# A nanobody against Borreliaceae HPr, substitution by substitution

A tyrosine just past the end of a helix, with a lysine on one side and an asparagine on the other, marks the site studied here. The target is the phosphocarrier protein HPr from Borreliaceae, and the binder is a nanobody (VHH).

Target sequence: MQEVEIEIINKDGIHSRSANIIAEFANKHSSCDIKITTKDGRKADAKSTIEIIILGIIYKEKIKITVVGKKEKLAIKNLLNLLKYNFSKEL

Starting nanobody: QWQLVESGGGLVQAGGSLRLSCTASGFTFEIVSMGWYRQTAGNEREWVALILSDGFKVYADSVKGRFTISRDNAKNTVYLQMNSLKPEDTAVYYCTADEGLGLMDSVLYWGQGTPVTVSS

The predicted pose of the binder on its target:
């Protein structure tokens, strides 16, 4: 099991477009279960765009990512890189 | 010492195509996420595309369907195939690399840029 707490640095938080991208990534890693947990304990299956949207994750919110499965170390590494690039910086 | 070298820029007519290349050295290329940014005169750099080390690709909405990012790990090279080019695609295109290692605070490395001009 791989688990990390991160702070959301996207100024728009995680909403429909970013949630779709996360879900697409998670579905490509079908050998892994990927879960997003908010600080108040709400949870989403990262393969579900709608579950992610419902979390209502905002800028600077701390969330927990849990990855369990085959190649879980690679999956969590790439998910963290994705969250850093696509959502966090308009350079 | 690391290096990112872009090539393939130039002048092209609207509707045309260009293929940009970026060769990376000084990185362990198979674990690096690669990307492209572009900058028009007087504006901030704009993200264009990202390819993760596992091959997952993401595009800015303005280029989706027209641009394709790809990587050749044997040549330590990332490509940006740009089709159906428009005058608004005129910019200096920058290759980027992120060794990340799964860290949120890792450094983004930048190439020198390759200019692309799309004439109407």

Nothing here comes from experiment: structures and binding effects are all computational predictions. Residues are numbered sequentially along each chain, not by an antibody scheme.

In the starting model that tyrosine, target Y85, lies against binder L50. The binder's CDR2 residues L52, F56 and V58 cover a helical surface that includes target I21, F25 and L82, while S53 and D54 hydrogen-bond to target N78. CDR1 reaches target K77 and N81, and CDR3 meets target K84. Each round makes a substitution in the template, meaning the best design so far.

## Round 1: I31V

I31V, in CDR1, is predicted to be harmless. Binder I31 hydrogen-bonds to target K77 through its backbone, and valine keeps that bond with a side chain one carbon smaller. Binder L50 also picks up contact with target L82, to no clear benefit. The starting design remains the template.

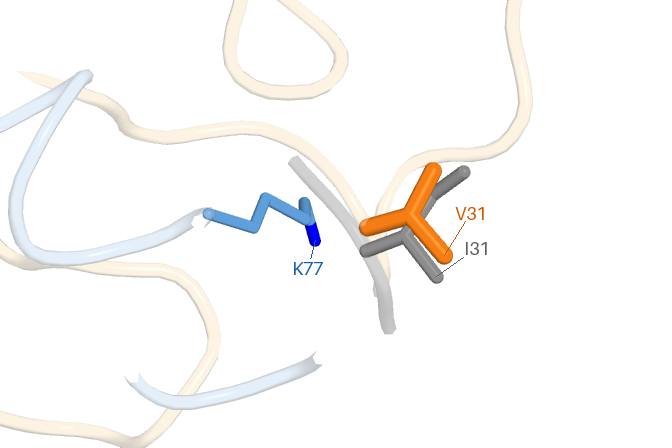
I31V beside target K77, with the old side chain in gray, the new one in orange and the target in blue. Dashes in these pictures mark polar contacts in a single prediction; the description keeps to bonds found in a majority of the models.

## Round 2: D98F

The CDR3 substitution D98F is predicted to be neutral. The aspartate's salt bridge to target K84 gives way to an aromatic ring resting against target N81, K84 and Y85. Binder S106 gains packing against K84, but M104 leaves target L80 and K84, and S53 loses its hydrogen bond to target K77. Gains and losses may roughly cancel, and the template is unchanged.

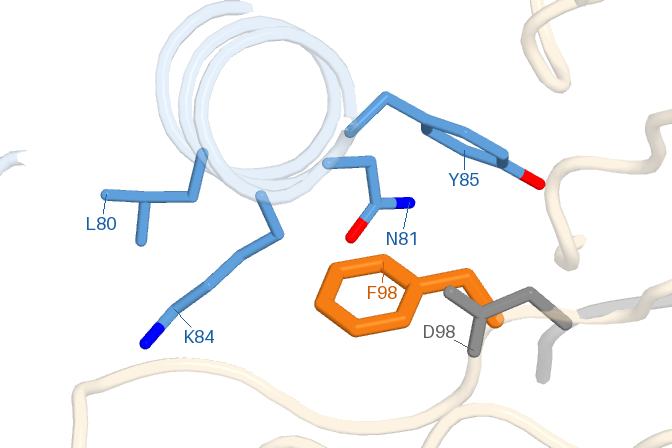
D98F with target L80, N81, K84 and Y85.

## Round 3: I31S

I31S is predicted to be harmless and is not carried forward. The backbone bond to target K77 persists, binder L50 gains target L82, and binder S53 loses its bond to K77. Isoleucine, valine and serine fare alike, which suggests that position 31 contributes mainly through its backbone.

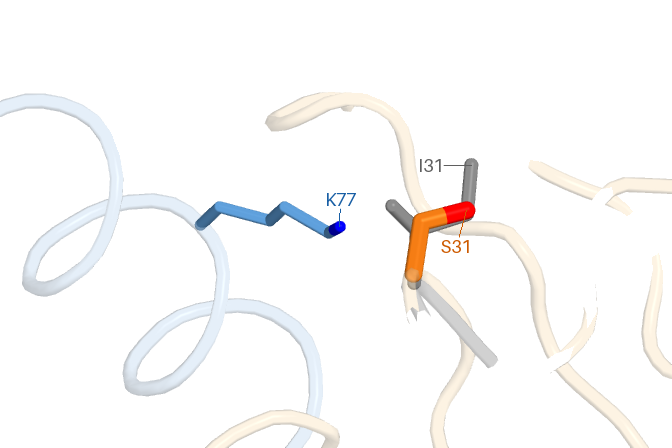
I31S next to target K77.

## Round 4: D98A

D98A is predicted to be helpful. Alanine gives up the salt bridge to target K84 and sits against target N81, as binder S33 now does too. New hydrogen bonds join the backbone of binder G35 to target Y85, and binder Y37 to the backbone of target N86. Binder F56 loses contact with target L82, and M104 with target L80 and K84.

Phenylalanine also removes the salt bridge but brings no gain, so the likely advantage is small size, which may let the nanobody settle closer around Y85. The D98A design becomes the template.

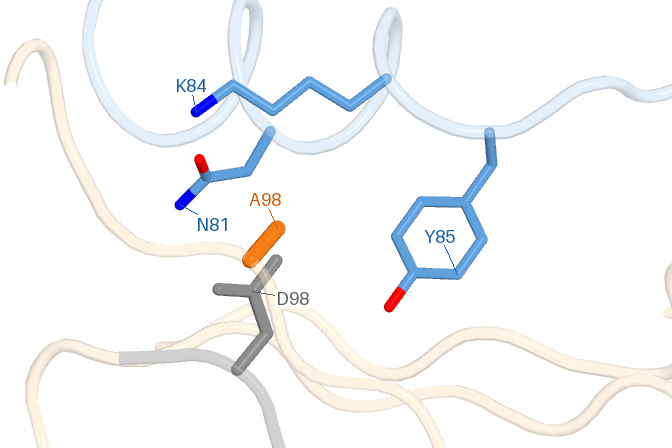
D98A with target N81, K84 and Y85.

## Round 5: S33Y

In CDR1, S33Y is predicted to be strongly harmful. Serine both touches and hydrogen-bonds to target N81, whereas tyrosine lies against N81 and Y85 without that bond. The nanobody shifts, and binder G35 and Y37 lose their hold on target Y85 and N86. New contacts, including binder L50 with target N86, do not compensate. The ring is probably too large for this position, and the template keeps serine.

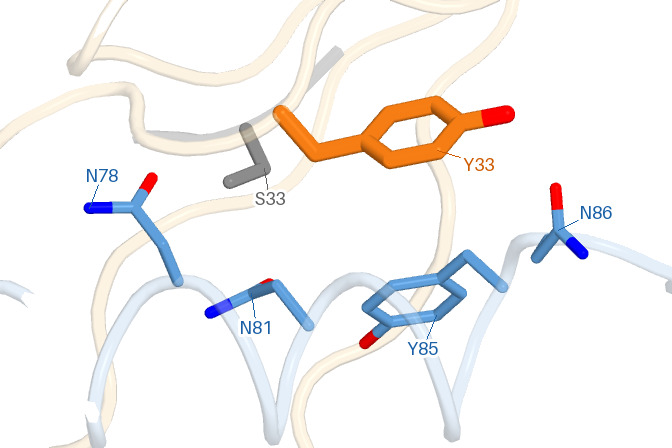
S33Y among target N78, N81, Y85 and N86.

## Round 6: E99Q

E99Q, in CDR3, is predicted to be very harmful and is dropped. In the template, binder E99 makes a backbone hydrogen bond to target K84; with glutamine, the nanobody cannot be placed reliably. A backbone bond alone does not explain this. Glutamine is close to glutamate in shape but uncharged, so the negative charge may matter beside this lysine-rich helix.

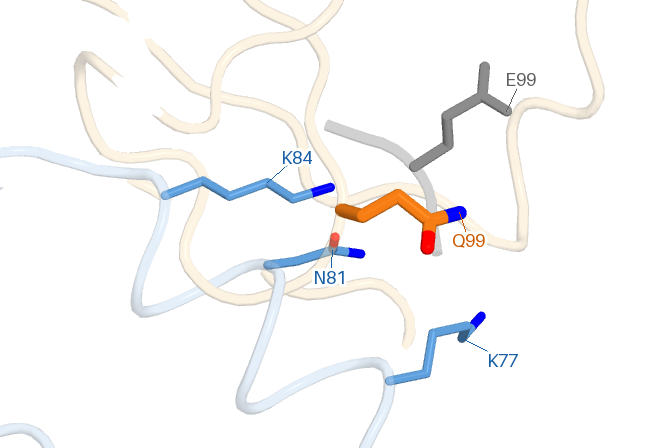
E99Q laid onto the template's pose, with target K77, N81 and K84.

## Round 7: E99Y

The prediction for E99Y is that it is strongly harmful. No dependable binding arrangement emerges, so the fate of the backbone bond to target K84 is unknown. Tyrosine's larger surface appears to be no replacement for the carboxylate, and E99 stays.

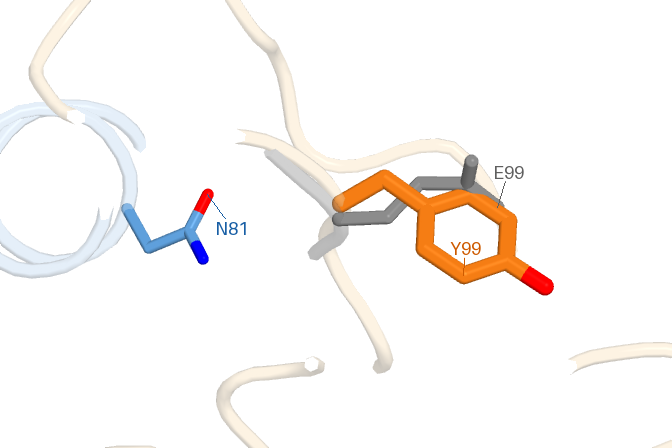
E99Y superimposed on the template's pose, near target N81.

## Round 8: T28I

T28I, in CDR1, is predicted to be severely harmful. Binder T28 has no consistent contact with the target, yet the isoleucine variant yields no trustworthy model of the complex. The contacts do not account for this, though the lost hydroxyl might help to shape the loop. The template retains threonine.

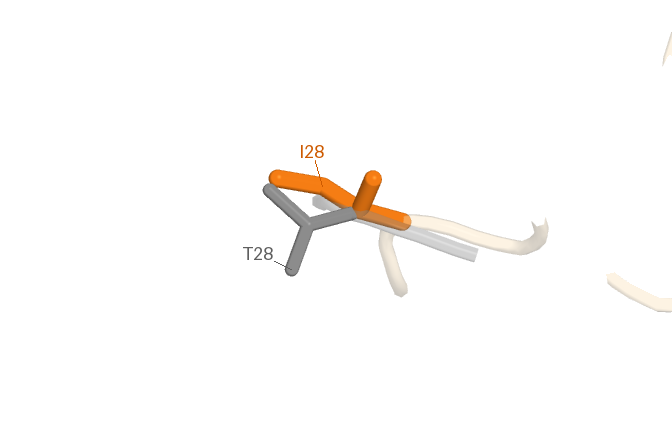
T28I, with no target residue close enough to be drawn.

## Round 9: S53T

The CDR2 substitution S53T is predicted to be harmful. Threonine preserves the side-chain and backbone hydrogen bonds to target N78 but loses the bond to target K77. Farther away, the salt bridge from binder D61 to target R17 disappears.

The K77 bond is also lost in rounds 2 and 3 without penalty, so it is unlikely to be the whole cause. The extra methyl may disturb how CDR2 sits. Serine is kept.

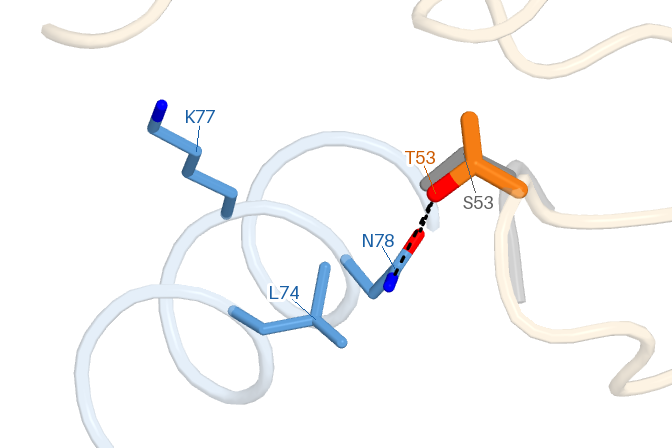
S53T with target L74, K77 and N78.

## Round 10: A97W

A97W, at the base of CDR3, is predicted to be highly harmful. Tryptophan, like alanine, only grazes target Y85. Meanwhile binder G35 loses its bond to Y85, A98 leaves target N81, and a salt bridge from binder E44 to target K11 breaks. The bulk seems to unsettle the surrounding interface while adding no useful contact, and the template stands.

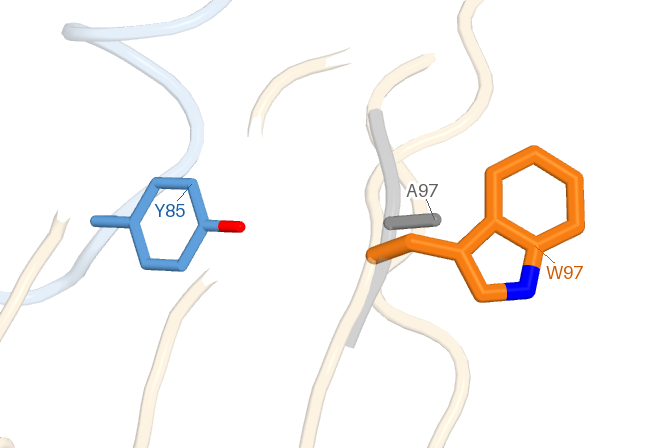
A97W beside target Y85.

## Round 11: L52W

In CDR2, L52W is predicted to be strongly harmful. The template's leucine nestles among target F25, N78, N81 and L82, while the variant has no reliable placement. A plausible reading is that leucine already fills this space between the helices and an indole ring cannot fit. L52 is retained.

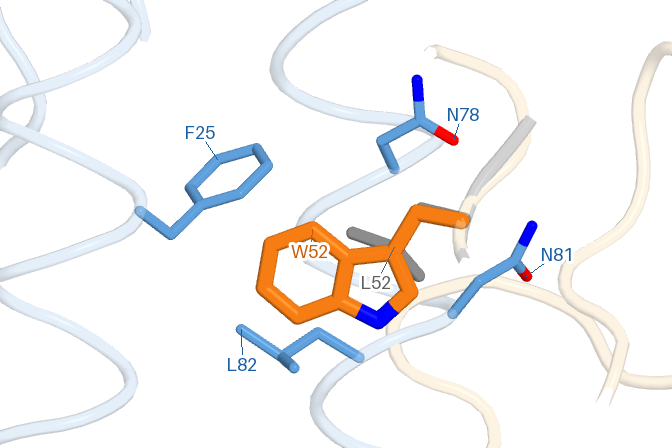
L52W laid onto the template's pose, with target F25, N78, N81 and L82.

## Round 12: E99L

E99L is predicted to be very harmful and is set aside. Where glutamate supports a backbone bond to target K84, leucine leaves the complex too uncertain to read. A hydrophobic side chain fares much as the polar glutamine does, in keeping with a role for charge.

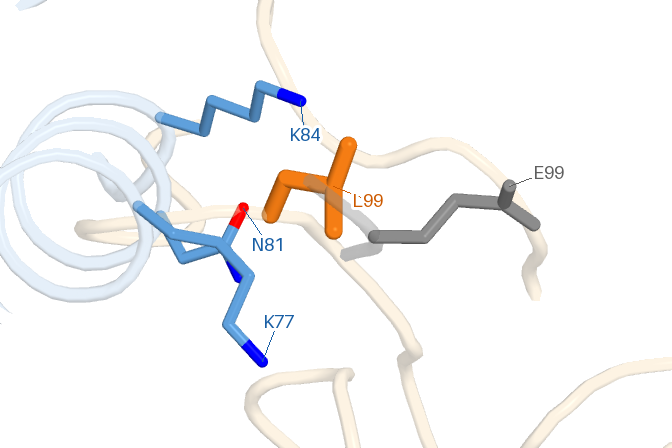
E99L overlaid on the template's pose, with target K77, N81 and K84.

## Round 13: E99R

Reversing the charge with E99R is predicted to be severely harmful. Again there is no credible pose in which to look for the bond to target K84. Arginine could be repelled by the target's lysines, but what all four replacements share is the loss of the carboxylate. Whether that group attracts the target or supports CDR3 is unresolved. The template keeps E99.

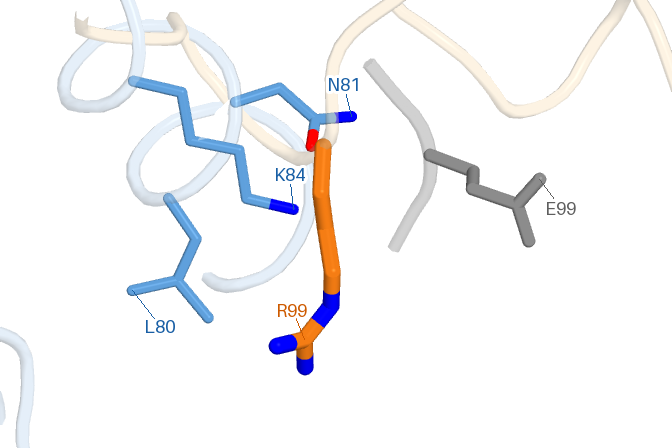
E99R placed on the template's pose, with target L80, N81 and K84.

## Round 14: A97F

A97F is predicted to be harmful. Contact from position 97 to target Y85 remains marginal. Binder S106 gains packing against target K84, but S33 loses its bond and packing with target N81, and G35 loses its bond to Y85. Both aromatic replacements cost the G35 bond, suggesting that a small residue here allows close approach to the tyrosine. Alanine stays.

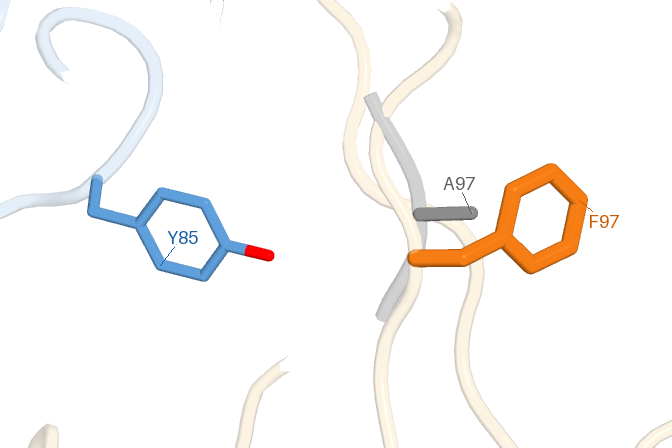
A97F next to target Y85.

## Round 15: G102S

G102S, within CDR3, is predicted to be helpful. Glycine has no persistent target contact, and serine just brushes target K84. Binder F56 regains target L82, while E44 loses its salt bridge to target K11 and L52 loses contact with target N81.

These exchanges do not clearly explain the gain. Serine allows fewer backbone conformations than glycine and may steady the loop. The template is now D98A/G102S.

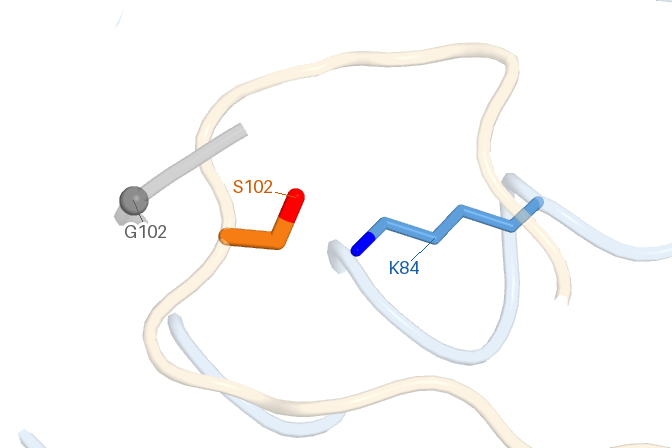
G102S near target K84.

## Round 16: S33L

On the new template, S33L is predicted to be strongly harmful. Leucine touches target N81 and Y85, but its side chain cannot hydrogen-bond to N81 as serine's does. Binder V32 and D54 gain packing around target N78, while A98 loses N81 and L108 loses target K84. Together with S33Y, this points to a need for a small polar side chain, although size and bonding are not tested separately. The substitution is dropped.

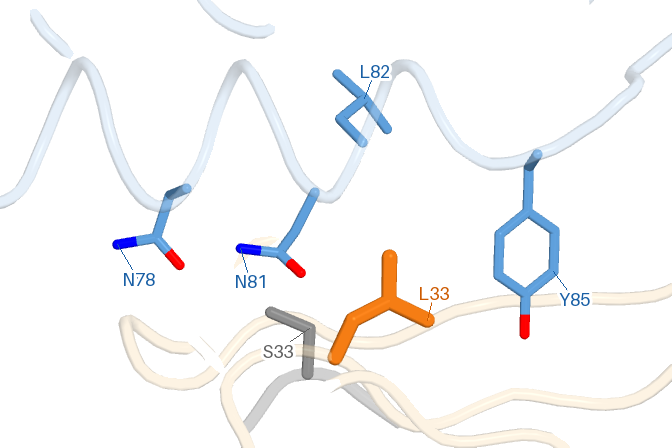
S33L among target N78, N81, L82 and Y85.

## Round 17: Y59N

Y59N, at the end of CDR2, is predicted to be harmless. Tyrosine has only glancing contact with target R17, and the asparagine variant forms a backbone hydrogen bond to it. Binder D54 also gains packing against target N78. The ring appears dispensable, but with no clear net benefit the template keeps Y59.

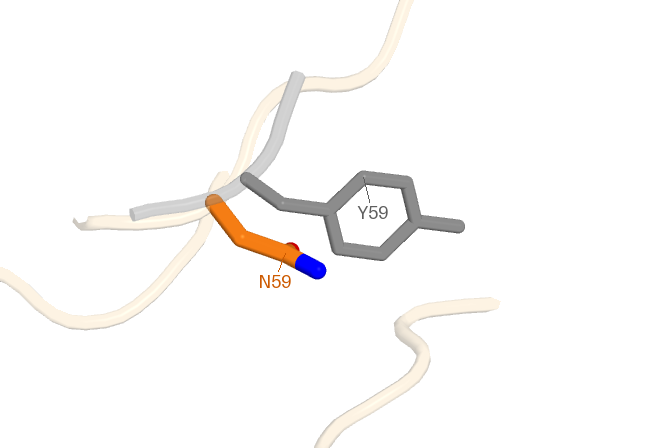
Y59N, with no target residue near enough to be shown.

## The resulting design

The best design overall is D98A/G102S: QWQLVESGGGLVQAGGSLRLSCTASGFTFEIVSMGWYRQTAGNEREWVALILSDGFKVYADSVKGRFTISRDNAKNTVYLQMNSLKPEDTAVYYCTAAEGLSLMDSVLYWGQGTPVTVSS

Together the two substitutions are predicted to be very helpful relative to the starting nanobody, though confidence in the modelled interface is only moderate.

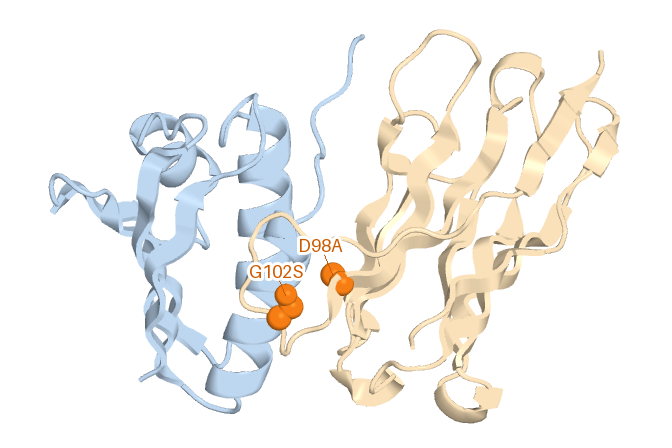
The whole final complex, with the target in pale blue, the binder in pale orange and the side chains that differ from the start as orange spheres.

## What this target wants from a binder

The predictions favor a close fit around target N81 and Y85. Binder S33 and A98 meet N81, while Y85 takes hydrogen bonds from binder T96 and the G35 backbone and is flanked by binder Y37, L50 and L108. Small side chains do best at the positions tested here: serine at 33, and alanine at 97 and 98.

Next to this, target I21, F25, L82 and F87 form a hydrophobic surface covered by binder W47, L50, L52, F56 and V58. Of these only position 52 is varied, and leucine is much preferred to tryptophan. Polar groups line the edge, with binder S53 and D54 bonding to target N78, and the acidic E46 and D61 pairing with target K89 and R17, respectively.

In CDR3, the models favor glutamate at 99 and serine over glycine at 102, and in CDR1 they favor threonine at 28, although direct contacts explain none of these well. Positions 31 and 59 tolerate the substitutions tried. The changes to avoid, as predicted, are added bulk at 33, 52 and 97, branching at 53, isoleucine at 28, and loss of the acidic side chain at 99.